# Editing a nanobody against a bacterial VOC domain-containing protein

Target, a bacterial VOC domain-containing protein: MIHHVQLACPRGAEDVSRLFYAGVLGLTEIPKPPVLAARGGCWFAGHGIELHLGVEDDFRPARKAHPGLLWPDLDGLAARLAAAGHPVVWGDDELPGMRRFHTEDAHGNRLEFLAALQ

Starting nanobody, numbered sequentially along the chain: QVQLQESGGGLVQPGSSLRLSCAASGFTFSDYIMHWVRQAPGKGPEWVSIISSSGSATNYATSVKGRFSISRDNPSKTLYLQMNSLRPEDSAVYYCARQSPPHGLRLGELDSAYRGQGTQVTVSS

Structure prediction before any mutation:
């Protein structure tokens, strides 16, 4: 069982993270403990996942490494992501029993979203 | 009770500009991410733009990027959408919507108590 996933973001990009993770994805920002708040970044939760966006001063997004996240409404999410100018690359049904697509957050971090076929 | 009232719509020719306003009351406006969403007849809601609670970050749907500009004036509790170079496909009812709570829930914005009555924009020759 995974408690949370840490992703990285540039210093000072908290509002950009909020627009993507809260605004586009619809996650809820959760408070950081005060001792950690001085590091910057933002924490988000929803749909049974917890994501931490941590500041990395020479931030460069990974090209391949990414979380795969279960999500209840892939079609709705894909439409919102595409409308906001984020890539949506659907899988070829290579993962039996699952629908999935890859995208990037506002910082260029690669993300994968999945749901069981109905 | 959260109240949002859109205004500034109208019938205009292609290439025209309009500025929509949204007056907010019943909540601390400066704490919330705000959206514009539009709905054309017979279509589902289409997200248009988003602005952070401080106003420091914005984003736009690709269909309007470069033509529309979202802004807010937190002291007057007012959200704006400047629409330039209007096209017939921009014709829709435009809604402002609050994301609730601060930095939180956004799904179902058009179906929730957190949007206004809308203002009609019609672009035709």
């Amino acid at each position: 069982m995974i408690h949370h996933v840490q992703l990285a973001c540039p210093r000072g990009a908290e509002d950009v993270s909020r627009l993507f993770y809260a605004g586009v994805l619809g996650l809820t920002e959760i408070p950081k403990p005060p001792v950690l708040a001085a590091r910057g970044g933002c924490w988000f939760a929803g749909h049974g996942i917890e994501l931490h966006l941590g500041v990395e001063d020479d931030f460069r997004p990974a090209r391949k490494a990414h979380p795969g996240l279960l999500w209840p409404d892939l079609d709705g999410l894909a439409a919102r992501l595409a409308a906001a100018g984020h890539p949506v690359v659907w899988g070829d049904d290579e993962l039996p029993g699952m629908r999935r697509f890859h995208t990037e957050d506002a910082h260029g971090n690669r993300l994968e979203f999945l749901a069981a076929l109905q | 009770q959260v109240q949002l009232q859109e205004s500034g719509g109208g019938l205009v020719q292609p290439g025209s500009s309009l500025r929509l306003s949204c007056a907010a009351s019943g909540f601390t406006f400066s704490d919330y991410i705000m959206h514009w969403v539009r709905q054309a007849p017979g279509k589902g809601p289409e997200w248009v733009s988003i602005i952070s609670s401080s106003g420091s970050a914005t984003n736009y749907a690709t269909s309007v990027k470069g033509r529309f500009s979202i802004s807010r004036d937190n002291p007057s509790k007012t959200l704006y959408l400047q629409m330039n170079s209007l096209r017939p496909e921009d014709s829709a009812v435009y809604y402002c919507a609050r994301q609730s709570p601060p930095h939180g829930l956004r799904l179902g914005e058009l179906d929730s108590a957190y949007r206004g009555q809308g203002t009609q924009v019609t672009v035709s020759s």

All structures and effects on binding below were computed, and none was tested experimentally.

## 1. I33V/L107F

This mutant shortened CDR1 Ile33, which grazed target Arg18 and Ala22, and enlarged CDR3 Leu107, which grazed target Arg80. It was inferior to the start by the score. It had no reliable pose, so neither edit could be singled out, and the start remained the working design.

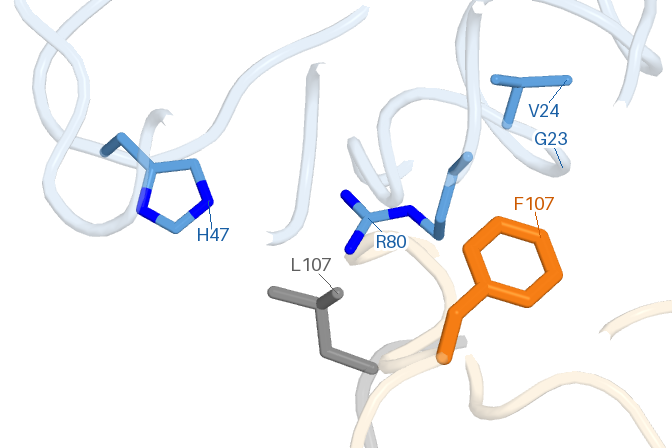
L107F near target Gly23, Val24, His47 and Arg80, with the old side chain gray, the new one orange and target residues blue. In every panel, a dashed line is a polar contact in that particular model; only those that persist from model to model count as bonds in the text.

## 2. I33F/E109G

Binder Ile33, beside target Arg18 and Ala22, became aromatic, while CDR3 Glu109, which had no stable target contact, became glycine. By the score, the pair was inferior. Its placement was uncertain, leaving both added bulk and a looser loop as possible causes.

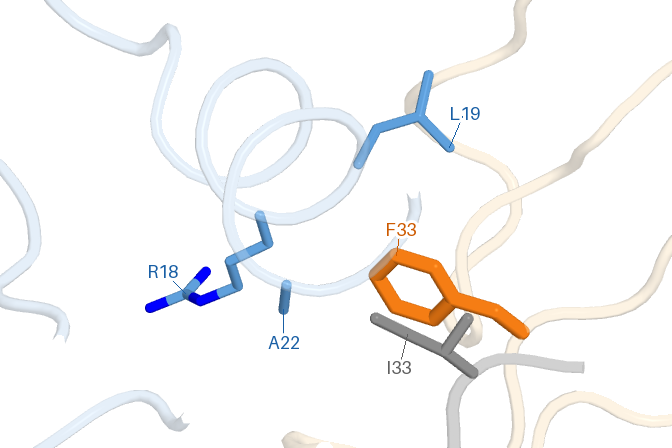
I33F with target Arg18, Leu19 and Ala22.

## 3. I33F/P102G

The same phenylalanine edit came with glycine replacing CDR3 Pro102, which made no consistent target contact. This mutant was also inferior by the score. No dependable pose emerged, although the shared I33F edit was a reasonable suspect.

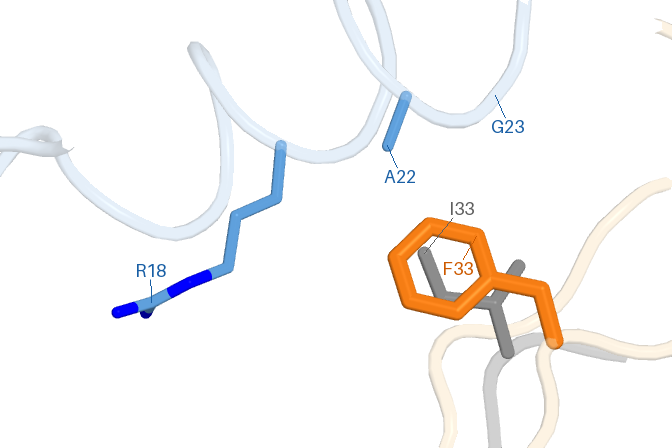
I33F beside target Arg18, Ala22 and Gly23.

## 4. I50L/L105M

Both edits preserved hydrophobicity. CDR2 Ile50 had rested against target Leu19 and Gly23, and CDR3 Leu105 had brushed target Gly26. The result scored as inferior to the working design and could not be placed reliably. Even moving a side-chain branch can spoil packing, but either edit might have been responsible.

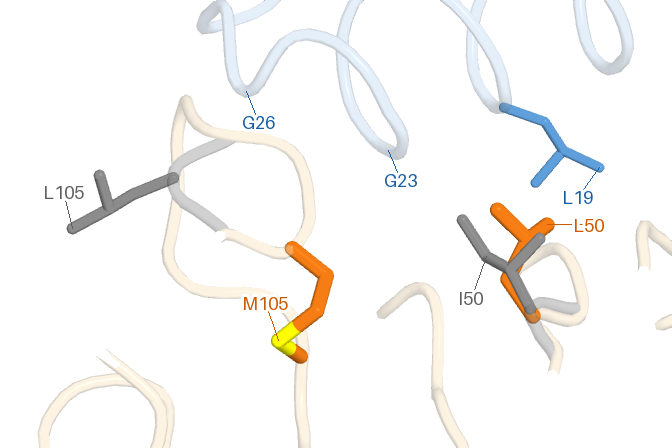
I50L/L105M with target Leu19, Gly23 and Gly26.

## 5. I33F

Here the only edit was phenylalanine for binder Ile33, which lightly touched target Arg18 and Ala22. Alone, it proved inferior by the score, again without a trustworthy pose. The ring may have been too bulky, and it could have accounted for mutants 2 and 3 regardless of their other edits.

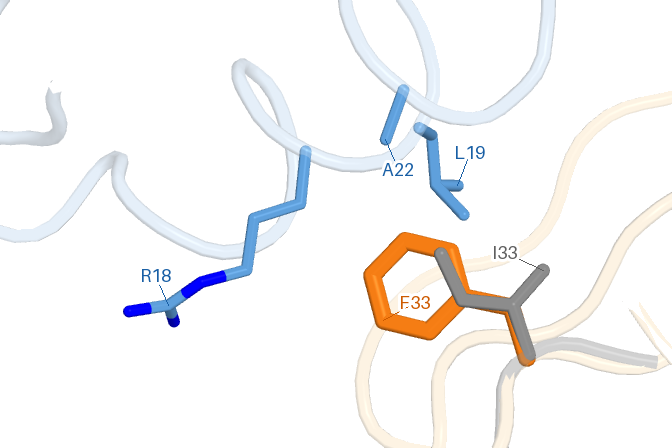
I33F alongside target Arg18, Leu19 and Ala22.

## 6. S56M/N59D

In CDR2, Ser56 had hydrogen-bonded to target Asp15, and Asn59 had skimmed target Leu19, Ala84 and His86. Replacing them gave an inferior score and an unresolved pose. Methionine cannot reproduce a hydroxyl's bond to a carboxylate, and aspartate lacks asparagine's donor group, so either loss could have mattered.

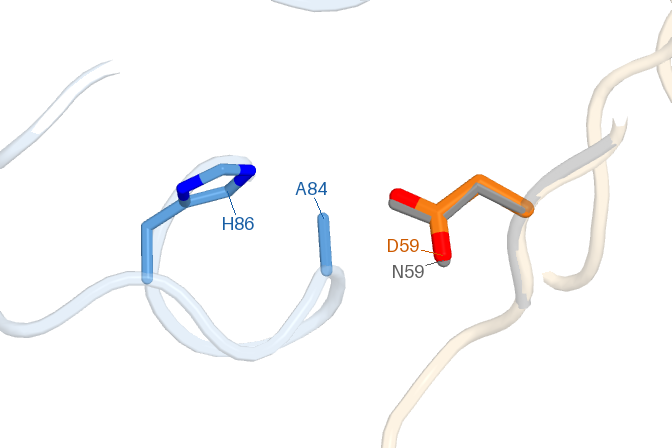
N59D with target Ala84 and His86.

## 7. R106P

Proline replaced CDR3 Arg106, which had no persistent contact with the target. The mutant was far superior by the score and became the working design.

Pro106 made no steady contact either, but neighboring Leu105 gained backbone-to-backbone hydrogen bonds with target Gly23 and Val24, and packed against Val24. The backbone bond between binder Thr62 and target Ala83 disappeared. Proline restricts backbone rotation, so it probably held CDR3 in a shape that presented Leu105 to the end of the target helix.

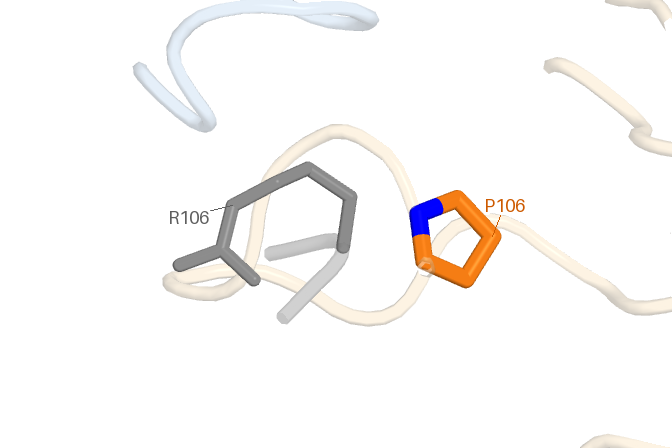
R106P, with no target residue close enough to be drawn.

## 8. Q99G

This edit removed the side chain of CDR3 Gln99, which hydrogen-bonded to the backbone of target Ala22 and lay against Gly23. Compared with the new working design, the score was far inferior. No credible pose remained. Glycine likely gave up a polar anchor while loosening the base of the loop.

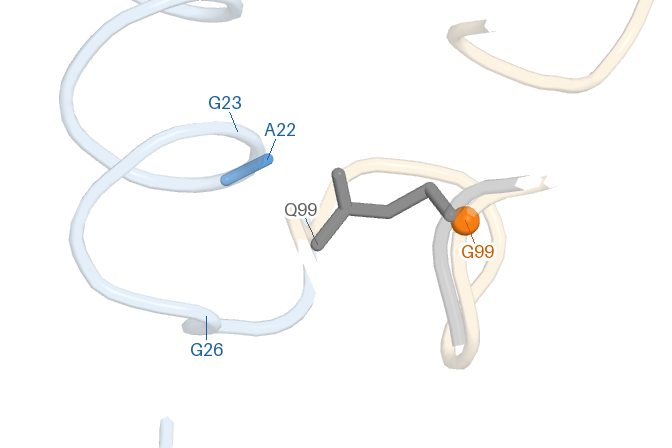
Q99G with target Ala22, Gly23 and Gly26.

## 9. I50L/T58N

Leucine again replaced binder Ile50, which packed against target Leu19 and Gly23, and asparagine replaced binder Thr58, in marginal contact with Leu19. The combination was inferior by a wide margin and had no reliable placement. Both mutants containing I50L had now lost ground, suggesting a preference for isoleucine's shape, though that edit was never isolated.

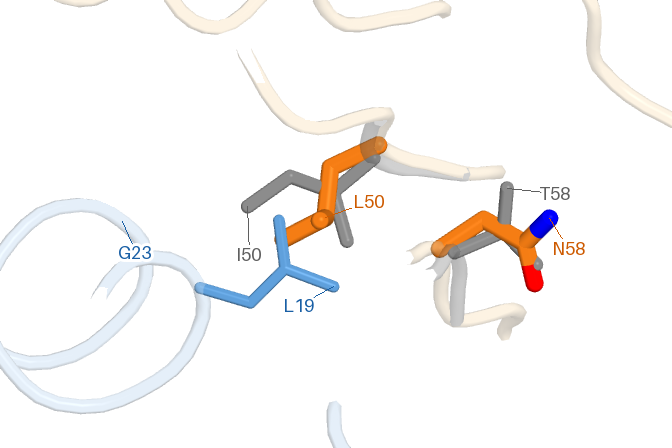
I50L/T58N near target Leu19 and Gly23.

## 10. P101T/G104H

Both edits lay in CDR3, where Pro101 had grazed target Gly26 and Thr28, and Gly104 had lightly touched target Gly23 through Gly26 and Arg80. The score rated this mutant far inferior.

Thr101 had no stable contact, and His104 only brushed target Gly26. Binder Pro102 gained a backbone hydrogen bond to target Thr28, but binder Leu105 lost its bonds to target Gly23 and Val24, along with its Val24 packing. Histidine may have pushed the loop away, although losing the proline could also have contributed.

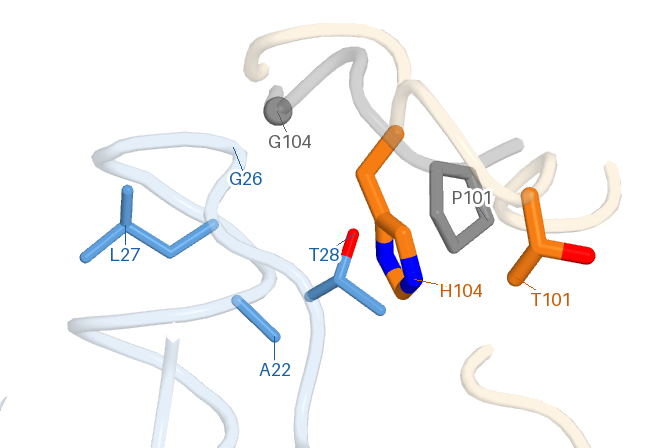
P101T/G104H with target Ala22, Gly26, Leu27 and Thr28.

## 11. I51F

CDR2 Ile51, which only just reached target Leu19, became phenylalanine. The mutant came out far inferior by the score, with no convincing pose. That faint contact did not explain the drop. This position usually faces into the nanobody, so a ring may have distorted CDR2.

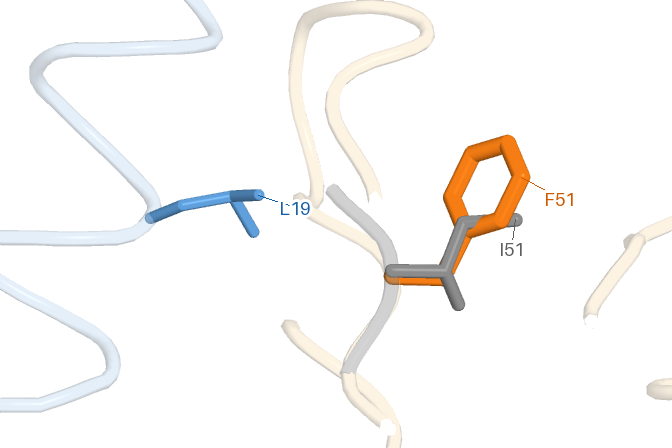
I51F beside target Leu19.

## 12. I33E/P106R

Binder Ile33, now packed against target Ala22, became glutamate, and Pro106, without steady contacts, reverted to arginine. By the score the result was far inferior, and its pose was undetermined. Undoing R106P might have sufficed, so any cost of putting a charge at position 33 could not be separated.

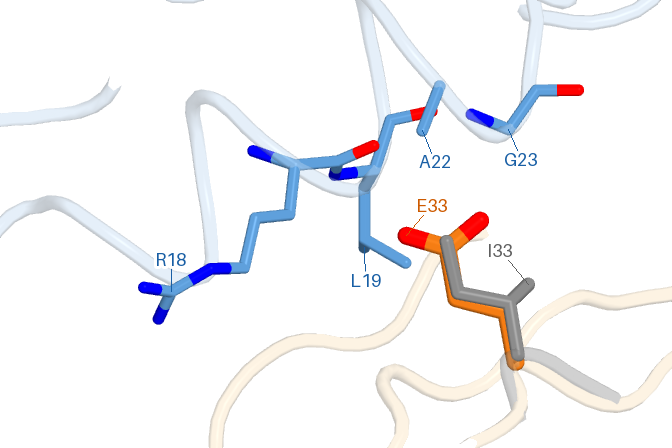
I33E with target Arg18, Leu19, Ala22 and Gly23.

## 13. A57D

Aspartate replaced CDR2 Ala57, which nestled against target Asp15, Val16 and Leu19. This gave a far inferior score and no dependable pose. A larger, negative side chain probably suited neither the nearby carboxylate nor the hydrophobic neighbors.

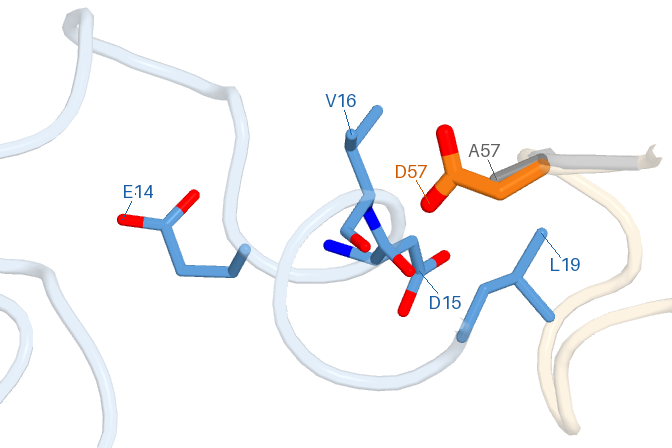
A57D among target Glu14, Asp15, Val16 and Leu19.

## 14. G104S

Binder Gly104, lying lightly along target Gly23 through Gly26 and Arg80, became serine. The mutant was far inferior by the score. Ser104 packed against target Val24, while binder Leu105 lost its backbone bond to that residue. Despite the added contact, the loop seemed to need glycine's small size or its unusual backbone angles.

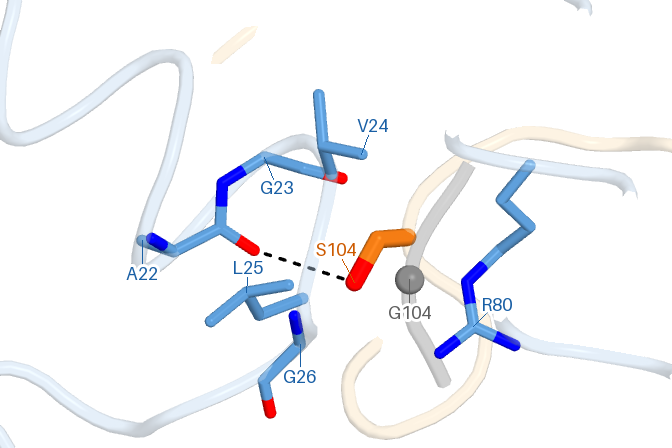
G104S with target Ala22 through Gly26 and Arg80.

## 15. P102G/E109P

Glycine replaced binder Pro102, which now grazed target Leu25, Gly26 and His47, and proline replaced binder Glu109, still without a stable contact. Superior by the score, this mutant became the working design.

Gly102 brushed target Gly26 and Thr28, and Pro109 made no steady contact. Binder Leu105 lost its backbone bond to target Val24, so that bond was apparently dispensable. The contacts did not explain the gain. Redistributing stiffness along CDR3 may have helped, but neither edit was tested alone.

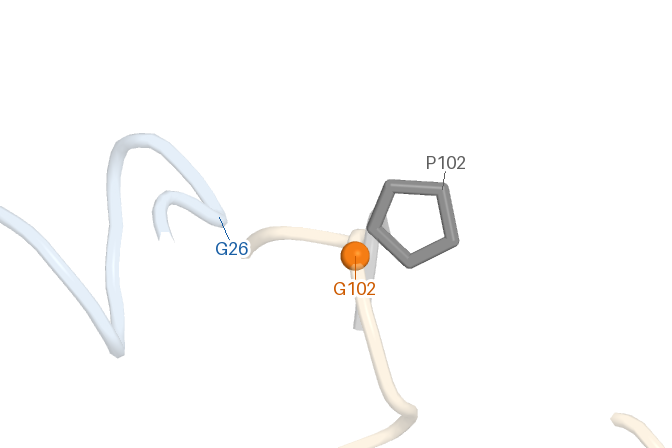
P102G near target Gly26.

## 16. H103Y/L105Q

Binder His103, in slight contact with target Ala22 and Gly26, became tyrosine. Glutamine replaced binder Leu105, which bonded to the backbone of target Gly23 and packed against Val24 and Arg80. The pair scored as far inferior to the working design.

The pose shifted, leaving Tyr103 just touching target Thr28 and Gln105 just touching target Gly26. Binder Leu107 lost its packing on target Ala79, while binder Ile33 met target Arg18 and binder Thr62 regained its bond to target Ala83. Losing leucine's hydrophobic anchor was a plausible cause, though tyrosine may have shared the blame.

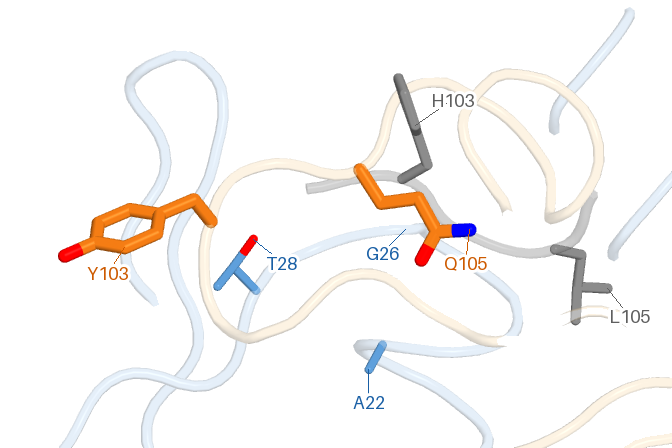
H103Y/L105Q with target Ala22, Gly26 and Thr28.

## 17. G104N

Asparagine replaced binder Gly104, which skimmed target Ala22 through Gly26 and Arg80. The score was far inferior, and no reliable pose emerged. Asparagine often tolerates glycine-like backbone angles, so this result, alongside those with serine and histidine, suggested a lack of room.

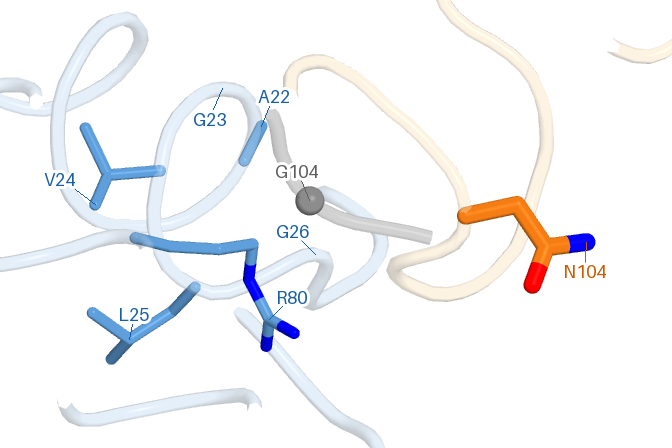
G104N alongside target Ala22 through Gly26 and Arg80.

## What this target wants from a binder

The best design overall carried P102G/R106P/E109P. It was far superior to the start by the score, and its interface was predicted with confidence.

Final sequence: QVQLQESGGGLVQPGSSLRLSCAASGFTFSDYIMHWVRQAPGKGPEWVSIISSSGSATNYATSVKGRFSISRDNPSKTLYLQMNSLRPEDSAVYYCARQSPGHGLPLGPLDSAYRGQGTQVTVSS

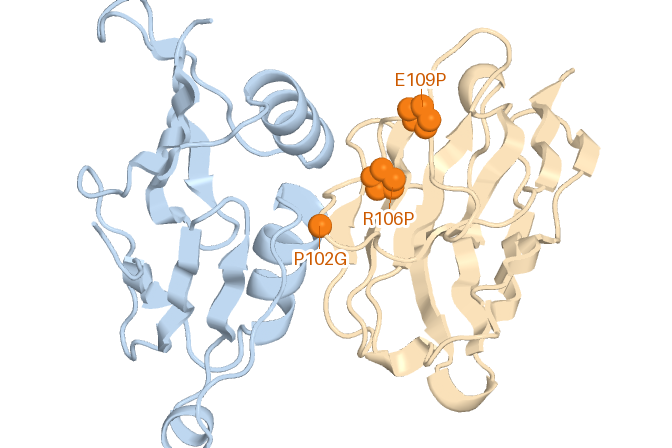
The whole final complex, with the target pale blue, the binder pale orange and the side chains changed by P102G/R106P/E109P as orange spheres.

The predictions favored small hydrogen-bond donors around target Asp15, supplied by binder Ser52, Ser54 and Ser56. Target Leu19 was covered by the compact aliphatic side chains of binder Ile33, Ile50 and Ala57. The amides of binder Gln99 and Asn59 bonded to the target backbone at Ala22 and Ala84, respectively.

Larger hydrophobic residues covered the other helix, with framework Trp47 against target Ala83 and Ala84, and binder Leu107 against target Ala79, Arg80 and Ala83. Binder Leu105 bridged the helices, packing on target Val24 and Arg80 while bonding to the Gly23 backbone. Binder Trp47, Ser52 and Ser54 were never edited, so their roles rested on modeled contacts alone.

The gains in predicted binding appeared to come from shaping CDR3, with proline at 106, the Gly102/Pro109 pair, and glycine retained at 104. The predictions argued against phenylalanine at binder positions 33 and 51, an acid at 57, removing the Gln99 side chain and adding one at 104. More tentatively, they disfavored leucine at 50 and a polar residue at 105.